The target was the BRCT domain of DNA ligase from Francisella tularensis subsp. holarctica.

Target sequence: AYNESFTGKTVVITGSFENYGRTELTQLLKSIGAKVTSSVSKKTDMVICGDNAGSKLTKAQELGVEVILEDNLKDLL

Starting antibody Fv, numbered sequentially along each chain: VH: QVQLVQSGAEVKKPGSSVKVSCKASGGTFRYLVIHWVRQAPGQGLEWMGEIDPSDGIADYNQRFKGRVTITADESTSTAYMELSSLRSEDTAVYYCARMGDSPDFLGFPIWGQGTLVTVSS VL: DIVMTQTPLSLSVTPGQPASISCRSSQSLLDSKGDNNLHWYLQKPGQSPQLLIYEASNRFSGVPDRFSGSGSGTDFTLKISRVEAEDVGVYYCMQNVETPATFGQGTKLEIK

Modelled complex:
Amino acid sequence: AYNESFTGKTVVITGSFENYGRTELTQLLKSIGAKVTSSVSKKTDMVICGDNAGSKLTKAQELGVEVILEDNLKDLL
Amino acid sequence: QVQLVQSGAEVKKPGSSVKVSCKASGGTFRYLVIHWVRQAPGQGLEWMGEIDPSDGIADYNQRFKGRVTITADESTSTAYMELSSLRSEDTAVYYCARMGDSPDFLGFPIWGQGTLVTVSS
Amino acid sequence: DIVMTQTPLSLSVTPGQPASISCRSSQSLLDSKGDNNLHWYLQKPGQSPQLLIYEASNRFSGVPDRFSGSGSGTDFTLKISRVEAEDVGVYYCMQNVETPATFGQGTKLEIK
């Protein structure tokens, strides 16, 4: 079922997650309507950030892209 | 000028593994996510996966699940792609690629020179 | 995964004549900002792919203006207004609106 917070949104994930594998989270986000991509740009709607995130988080901060932490992610799902 | 320089051609037997390197050098290098794409002889391009060398976390095309391992050494700006349990259909040129430094998304404007891996039975 | 289908798979063109290559995707390539995440590459014989067109219609730096891209959603076209000898190679479309990135089968352009 589609999720209003994610439907049609361009989403990048970065870092590692306590409650999800990377592939698992990607498939979950797609199943609720997100377009999951591998690169952050000014076209990115949000970056979902786990622990030990790297250059994708840095780019999101530089571009002003919304960052969603894993704890906040569960509230949106 | 940002460049991606790959290791040399390899000849491998079925069942073995190959590890290809991709060193980023030259120019200003702000975002270090390296993608891997392969091309079998006479065939098209196939995306294999990517790695962010800064955190060492790779994402894979599920088509290669369990056979591909992508790693990186952030200190040398070098990514590696290892393909195990090689079969004759894995004969291909393996490319690394990345986005440019532009804040706009441009696909893959920067490619390595390619590494021919031949799996001969 | 998004399937990318190119037609034709092969073209033989007299120098100076136009060429047109079609790419269809199994899903829309529009992102939330209204941009098409469709890119065109040329792979000349013995070389790595080189970017020609990004986001459906924007020429990459150094690409001659005889190359143009058009289309939206699921249907895209690359046009070469006057084919030159240096245009020989295989043309690929690619989407990265979502992972995994996927490519078309390629269109081989040859000179008659």

All structures and binding outcomes here are computational predictions, and none was measured in an assay.

## Round 1: heavy-chain 33 and 50

Heavy-chain V33D + E50N left predicted binding about the same, so the parent sequence stayed. Position 33 exchanged a faint contact with target K56 for a hydrogen bond to target S39. N50 kept the hydrogen bond to target S38 but lost the glutamate's packing there. Gain and loss may have cancelled.

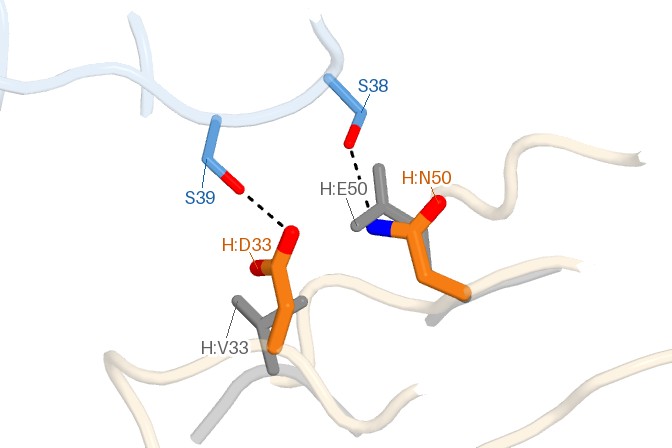
Heavy-chain V33D + E50N beside target S38 and S39, with old side chains gray, new ones orange and target residues blue. These views use one predicted model apiece and draw its polar contacts as dashes; the text counts only contacts that most of the models share.

## Round 2: heavy-chain 55, light-chain 32

Heavy-chain D55H + light-chain S32N was predicted to impair binding and was dropped. Where D55 had only grazed the target, H55 hydrogen-bonded to its T14 and lay against its N52, A53 and G54. Light-chain N32 still bonded to target D45 and also reached target G8. These added contacts did not explain the decline.

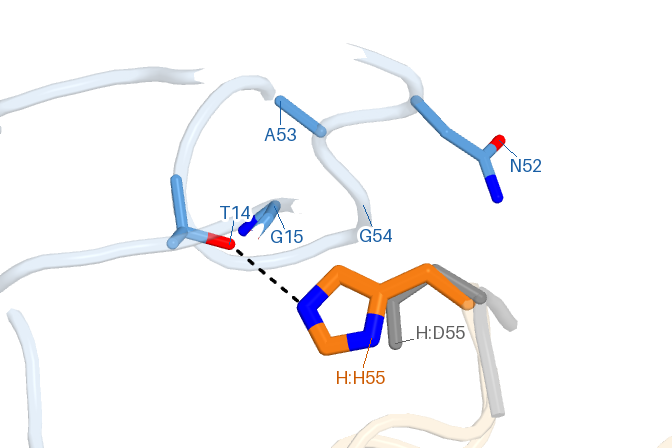
Heavy-chain D55H with target T14, G15, N52, A53 and G54.

## Round 3: heavy-chain 30, light-chain 33

The predicted effect of heavy-chain R30I + light-chain K33M was negative, and neither was kept. Position 30 gained contacts with target S55 and T58, while heavy-chain I57 lost its packing against target R22. The uncharged M33 still lay against target K43 but gave up the lysine's salt bridge to target D45, a possible contributor.

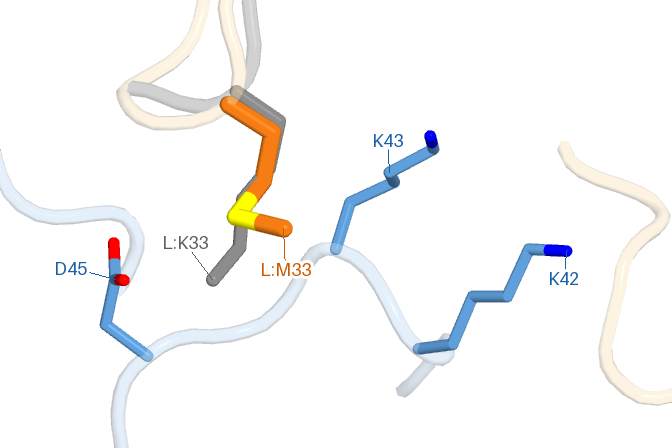
Light-chain K33M near target K42, K43 and D45.

## Round 4: heavy-chain 52 and 55

Heavy-chain D52Y + D55G made the antibody far less likely to bind, by the model, and was discarded. D52 had hydrogen-bonded to target S55, but the mutant could not be placed reliably enough to compare contacts. Tyrosine may have crowded the site, or glycine may have loosened the antibody loop.

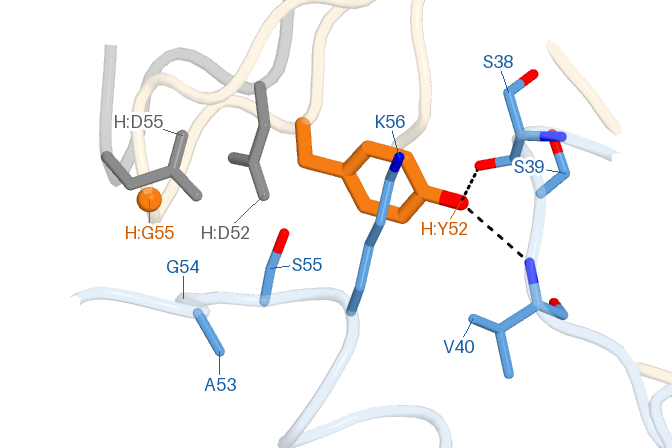
Heavy-chain D52Y + D55G with target S38 to V40 and A53 to K56.

## Round 5: heavy-chain 52, light-chain 99

Heavy-chain D52E + light-chain T99I was predicted to improve binding and became the parent sequence. The longer E52 kept a hydrogen bond to target S55 and reached target K56. I99 preserved the threonine's backbone bonds to target K30 and V36 while adding packing against target T26, V36 and T37. Either mutation may have helped by filling space without sacrificing polar contacts.

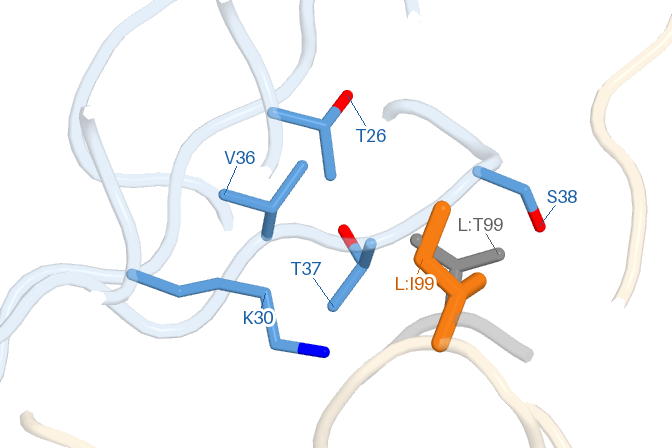
Light-chain T99I among target T26, K30, V36, T37 and S38.

## Round 6: light-chain 101

Light-chain A101I had a positive predicted effect and was carried forward. Alanine had made no lasting target contact, and isoleucine only brushed target S38, though heavy-chain S54 gained packing against target G54. The benefit may have been indirect, with the larger hydrophobic side chain supporting the binding loops.

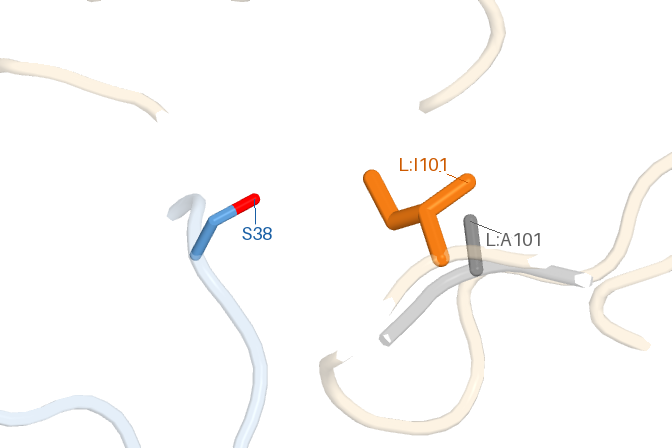
Light-chain A101I beside target S38.

## Round 7: heavy-chain 55, 99 and 106

With heavy-chain D55N + M99F + L106T, the model found binding more likely, and all three were kept. Position 55 moved its hydrogen bond from the backbone of target G15 to that of N52, and settled against target N52 and G54. F99 rested on target S39 as methionine had, and position 106 remained peripheral. Heavy-chain E52 lost its bond to target S55, and heavy-chain S54 its packing against target G54. No single mutation could be credited.

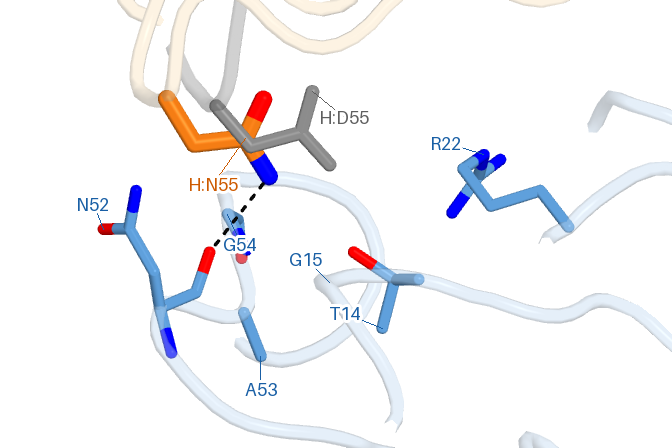
Heavy-chain D55N with target T14, G15, R22 and N52 to G54.

## Round 8: heavy-chain 31, 53 and 109

Heavy-chain Y31E + P53A + P109V was predicted to improve binding and entered the parent sequence. Position 31 still only grazed target S55, and the other two made no stable contact before or after. Heavy-chain S54 regained target G54, while heavy-chain N55 lost packing against target N52. The contacts explained little; replacing the prolines perhaps let the loops settle differently.

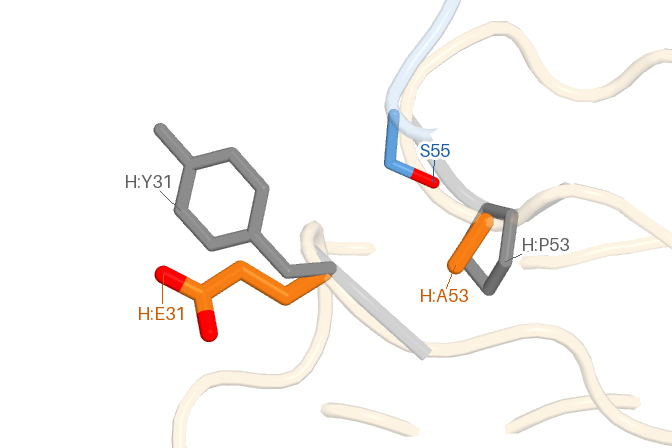
Heavy-chain Y31E + P53A near target S55.

## Round 9: heavy-chain 35

The predicted effect of heavy-chain H35Q was neutral, and histidine stayed. Both side chains merely skimmed target S38. Heavy-chain E50 gained a hydrogen bond to that serine and heavy-chain N55 packed against target N52, without evident benefit.

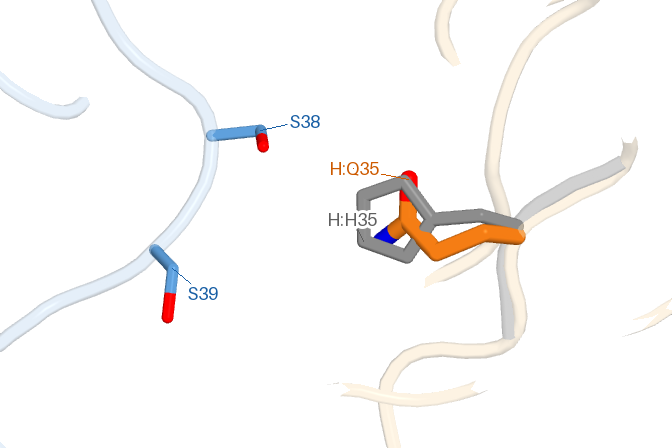
Heavy-chain H35Q beside target S38 and S39.

## Round 10: light-chain 28 and 96

Light-chain S28T + N96S made little difference to modelled binding and was not adopted. Position 28 remained at the fringe of target K35. S96 lost the asparagine's side-chain hydrogen bond to target T37 but kept the backbone one, suggesting that the side-chain bond was dispensable.

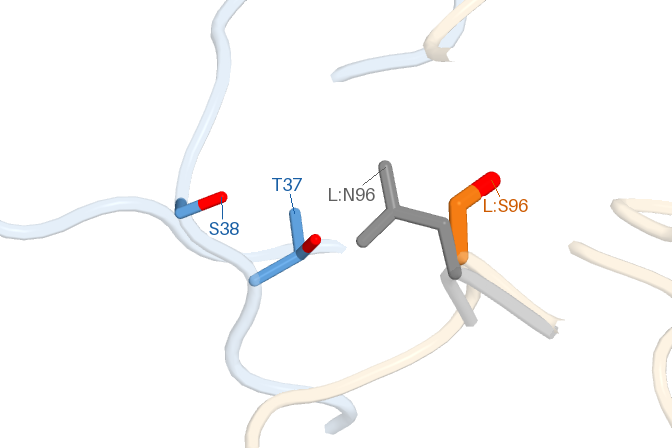
Light-chain N96S with target T37 and S38.

## Round 11: light-chain 35, 99 and 100

Light-chain D35T + I99L + P100Y had a negative predicted effect and was set aside. T35 replaced a salt bridge to target K43 with a hydrogen bond. L99 lost the isoleucine's contacts with target T26 and K30, and Y100 hardly reached the target. Light-chain E98 gained a salt bridge to target K30, but contacts with target T23 and K35 disappeared elsewhere. The missing charge at position 35 was one plausible cause.

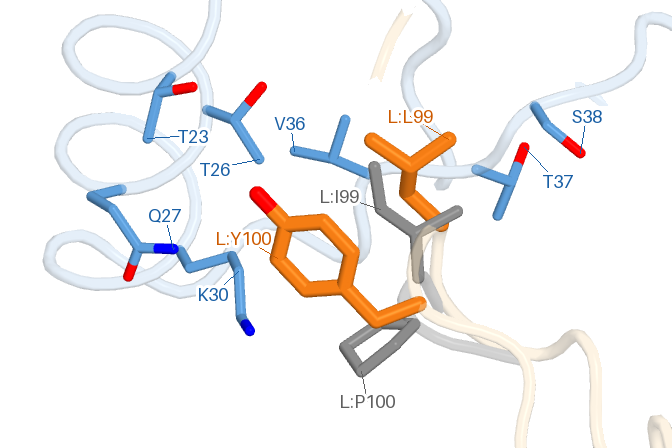
Light-chain I99L + P100Y with target T23, T26, Q27, K30 and V36 to S38.

## Round 12: heavy-chain 31, light-chain 33

After heavy-chain E31Q + light-chain K33H, the model found binding about as likely, and the parent sequence stood. Position 31 still brushed target S55. H33 lost the salt bridge to target D45 but kept packing against target K43 and hydrogen-bonded to its backbone. That bond, absent with methionine in round 3, may have compensated.

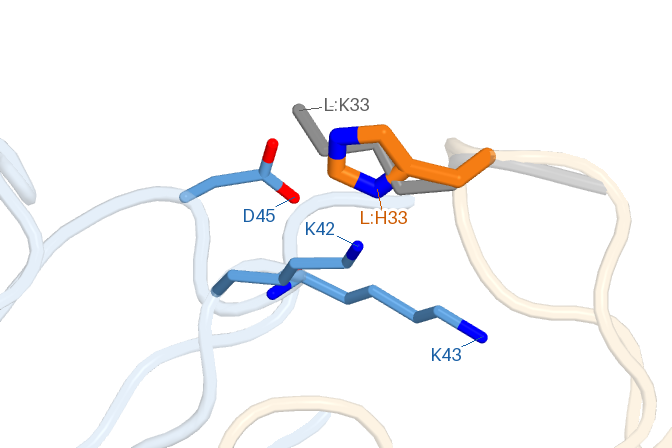
Light-chain K33H near target K42, K43 and D45.

## Round 13: light-chain 98

Light-chain E98F was predicted to impair binding and was rejected. Glutamate had lain against target K30 and K35, whereas phenylalanine retained only K35. Light-chain I99 also lost target T26, and light-chain L30 replaced light-chain Q27 in hydrogen-bonding to target K35. An acid probably suited the flanking lysines better than an aromatic ring.

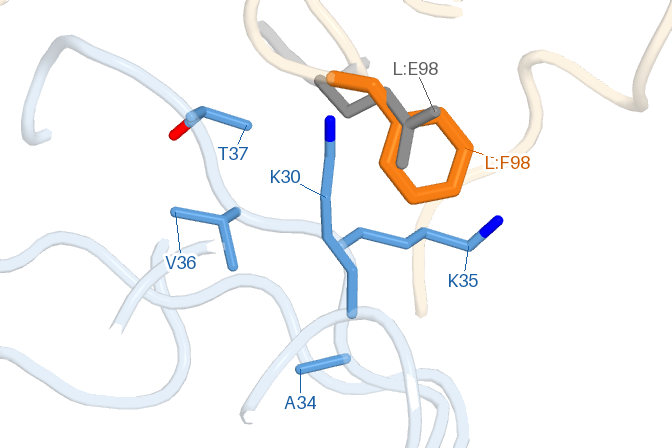
Light-chain E98F with target K30 and A34 to T37.

## Round 14: heavy-chain 52 and 101

Heavy-chain E52D + D101R made binding less likely, by the model, and was dropped. The shorter D52 bonded to target S55 but lost target T14, G54 and K56. R101 gave up a faint contact with target K59, which may have repelled it. Together with round 5, this suggested that glutamate's reach mattered, though neither round isolated it.

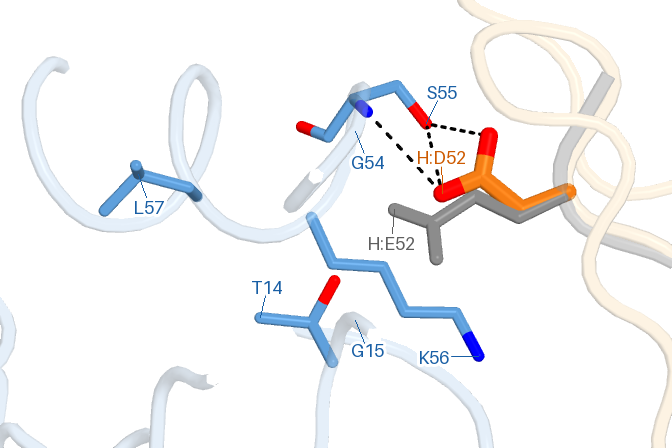
Heavy-chain E52D with target T14, G15 and G54 to L57.

## Round 15: heavy-chain 35 and 103, light-chain 97

Heavy-chain H35Y + heavy-chain P103D + light-chain V97L was predicted to be neutral and was not kept. Y35 turned a glancing contact with target S38 into packing and a hydrogen bond. D103 preserved the proline's contacts with target K42 and L63 and added a salt bridge to target K59. L97, like valine, leaned on target K35. The extra polar contacts may only have repaid the cost of shedding water.

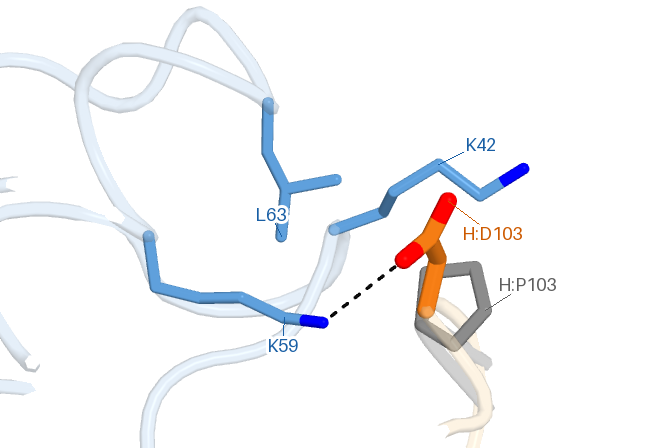
Heavy-chain P103D among target K42, K59 and L63.

## Round 16: heavy-chain 31 and 104, light-chain 30

For heavy-chain E31R + heavy-chain D104G + light-chain L30V, the predicted effect was negative, so the parent sequence remained. R31 found a salt bridge to target E62, and light-chain position 30 stayed out of contact. G104, however, lost the aspartate's salt bridge to target K42 and backbone bond to target K43, which may have outweighed the gain. Packing against target T23 and S39 also slipped elsewhere.

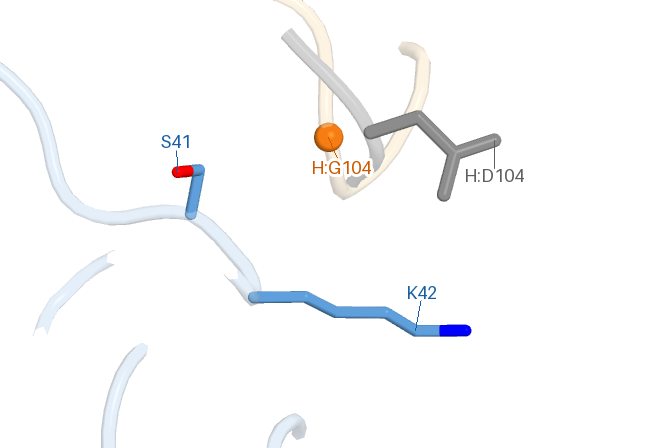
Heavy-chain D104G beside target S41 and K42.

## Round 17: heavy-chain 30 and 57, light-chain 99

Predicted binding held level with heavy-chain R30K + heavy-chain I57Y + light-chain I99L, and none was adopted. Position 30 stayed marginal, while Y57 added target S16 and N52 to the isoleucine's contacts. L99 lost target T26 but kept its backbone bonds, so leucine alone seemed unlikely to explain round 11. Light-chain E98 gained a salt bridge to target K35, and heavy-chain Q62 lost target T23.

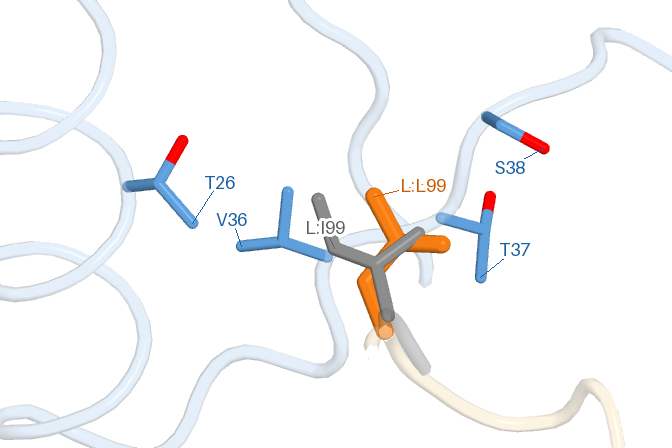
Light-chain I99L with target T26, V36, T37 and S38.

## Round 18: heavy-chain 101, light-chain 33 and 35

Heavy-chain D101T + light-chain K33R + light-chain D35P was predicted to impair binding and was discarded. R33 preserved the salt bridge to target D45, but P35 lost the one to target K43. T101 no longer grazed target K59, and heavy-chain P103 lost its backbone bond to target K42. As in round 11, removing light-chain D35 was a plausible cause, and proline may also have distorted the loop.

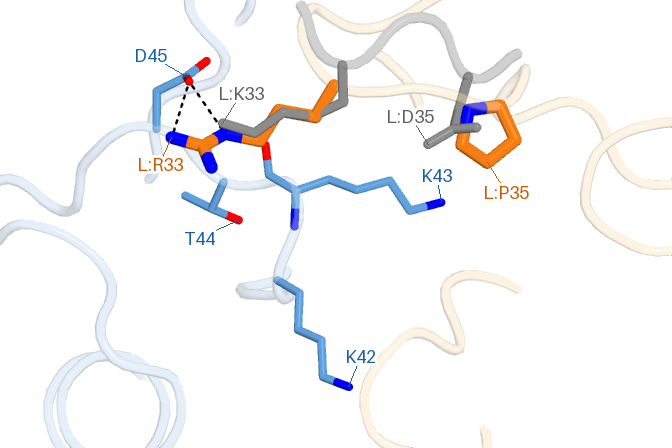
Light-chain K33R + D35P near target K42, K43, T44 and D45.

## What the predictions favor

The best design was the parent sequence from round 8, far more likely to bind than the start, by the model. It carried heavy-chain Y31E + D52E + P53A + D55N + M99F + L106T + P109V and light-chain T99I + A101I.

Final sequence: VH: QVQLVQSGAEVKKPGSSVKVSCKASGGTFRELVIHWVRQAPGQGLEWMGEIEASNGIADYNQRFKGRVTITADESTSTAYMELSSLRSEDTAVYYCARFGDSPDFTGFVIWGQGTLVTVSS VL: DIVMTQTPLSLSVTPGQPASISCRSSQSLLDSKGDNNLHWYLQKPGQSPQLLIYEASNRFSGVPDRFSGSGSGTDFTLKISRVEAEDVGVYYCMQNVEIPITFGQGTKLEIK

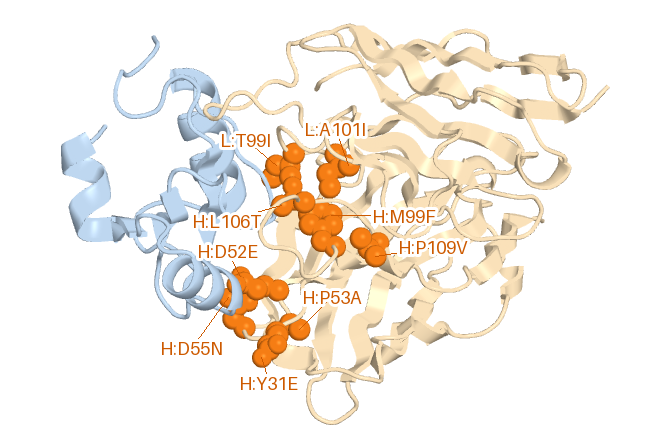
The final complex, with the target pale blue, the antibody pale orange and side chains that differ from the start as orange spheres.

The predictions favor acids facing the target's basic residues: heavy-chain D59 at R22, heavy-chain E50 at K56, heavy-chain D104 at K42, light-chain D35 and E55 at K43, and light-chain E98 between K30 and K35. Along the target's N52 to K56 stretch, they favor a long acid at heavy-chain 52 and a small amide at heavy-chain 55. Light-chain 33 appears to suit a side chain that can donate a hydrogen bond.

Hydrophobic side chains are favored at light-chain 99, whose backbone pairs with target V36, and at nearby light-chain 101. Others, at heavy-chain 57 and 99, cover target R22 and S39 respectively.

Most mutations came in groups, so these preferences are largely inferred. With that caution, the predictions argue against aromatic rings at light-chain 98 or heavy-chain 52, histidine or glycine at heavy-chain 55, and removing the acids at light-chain 35 or heavy-chain 104.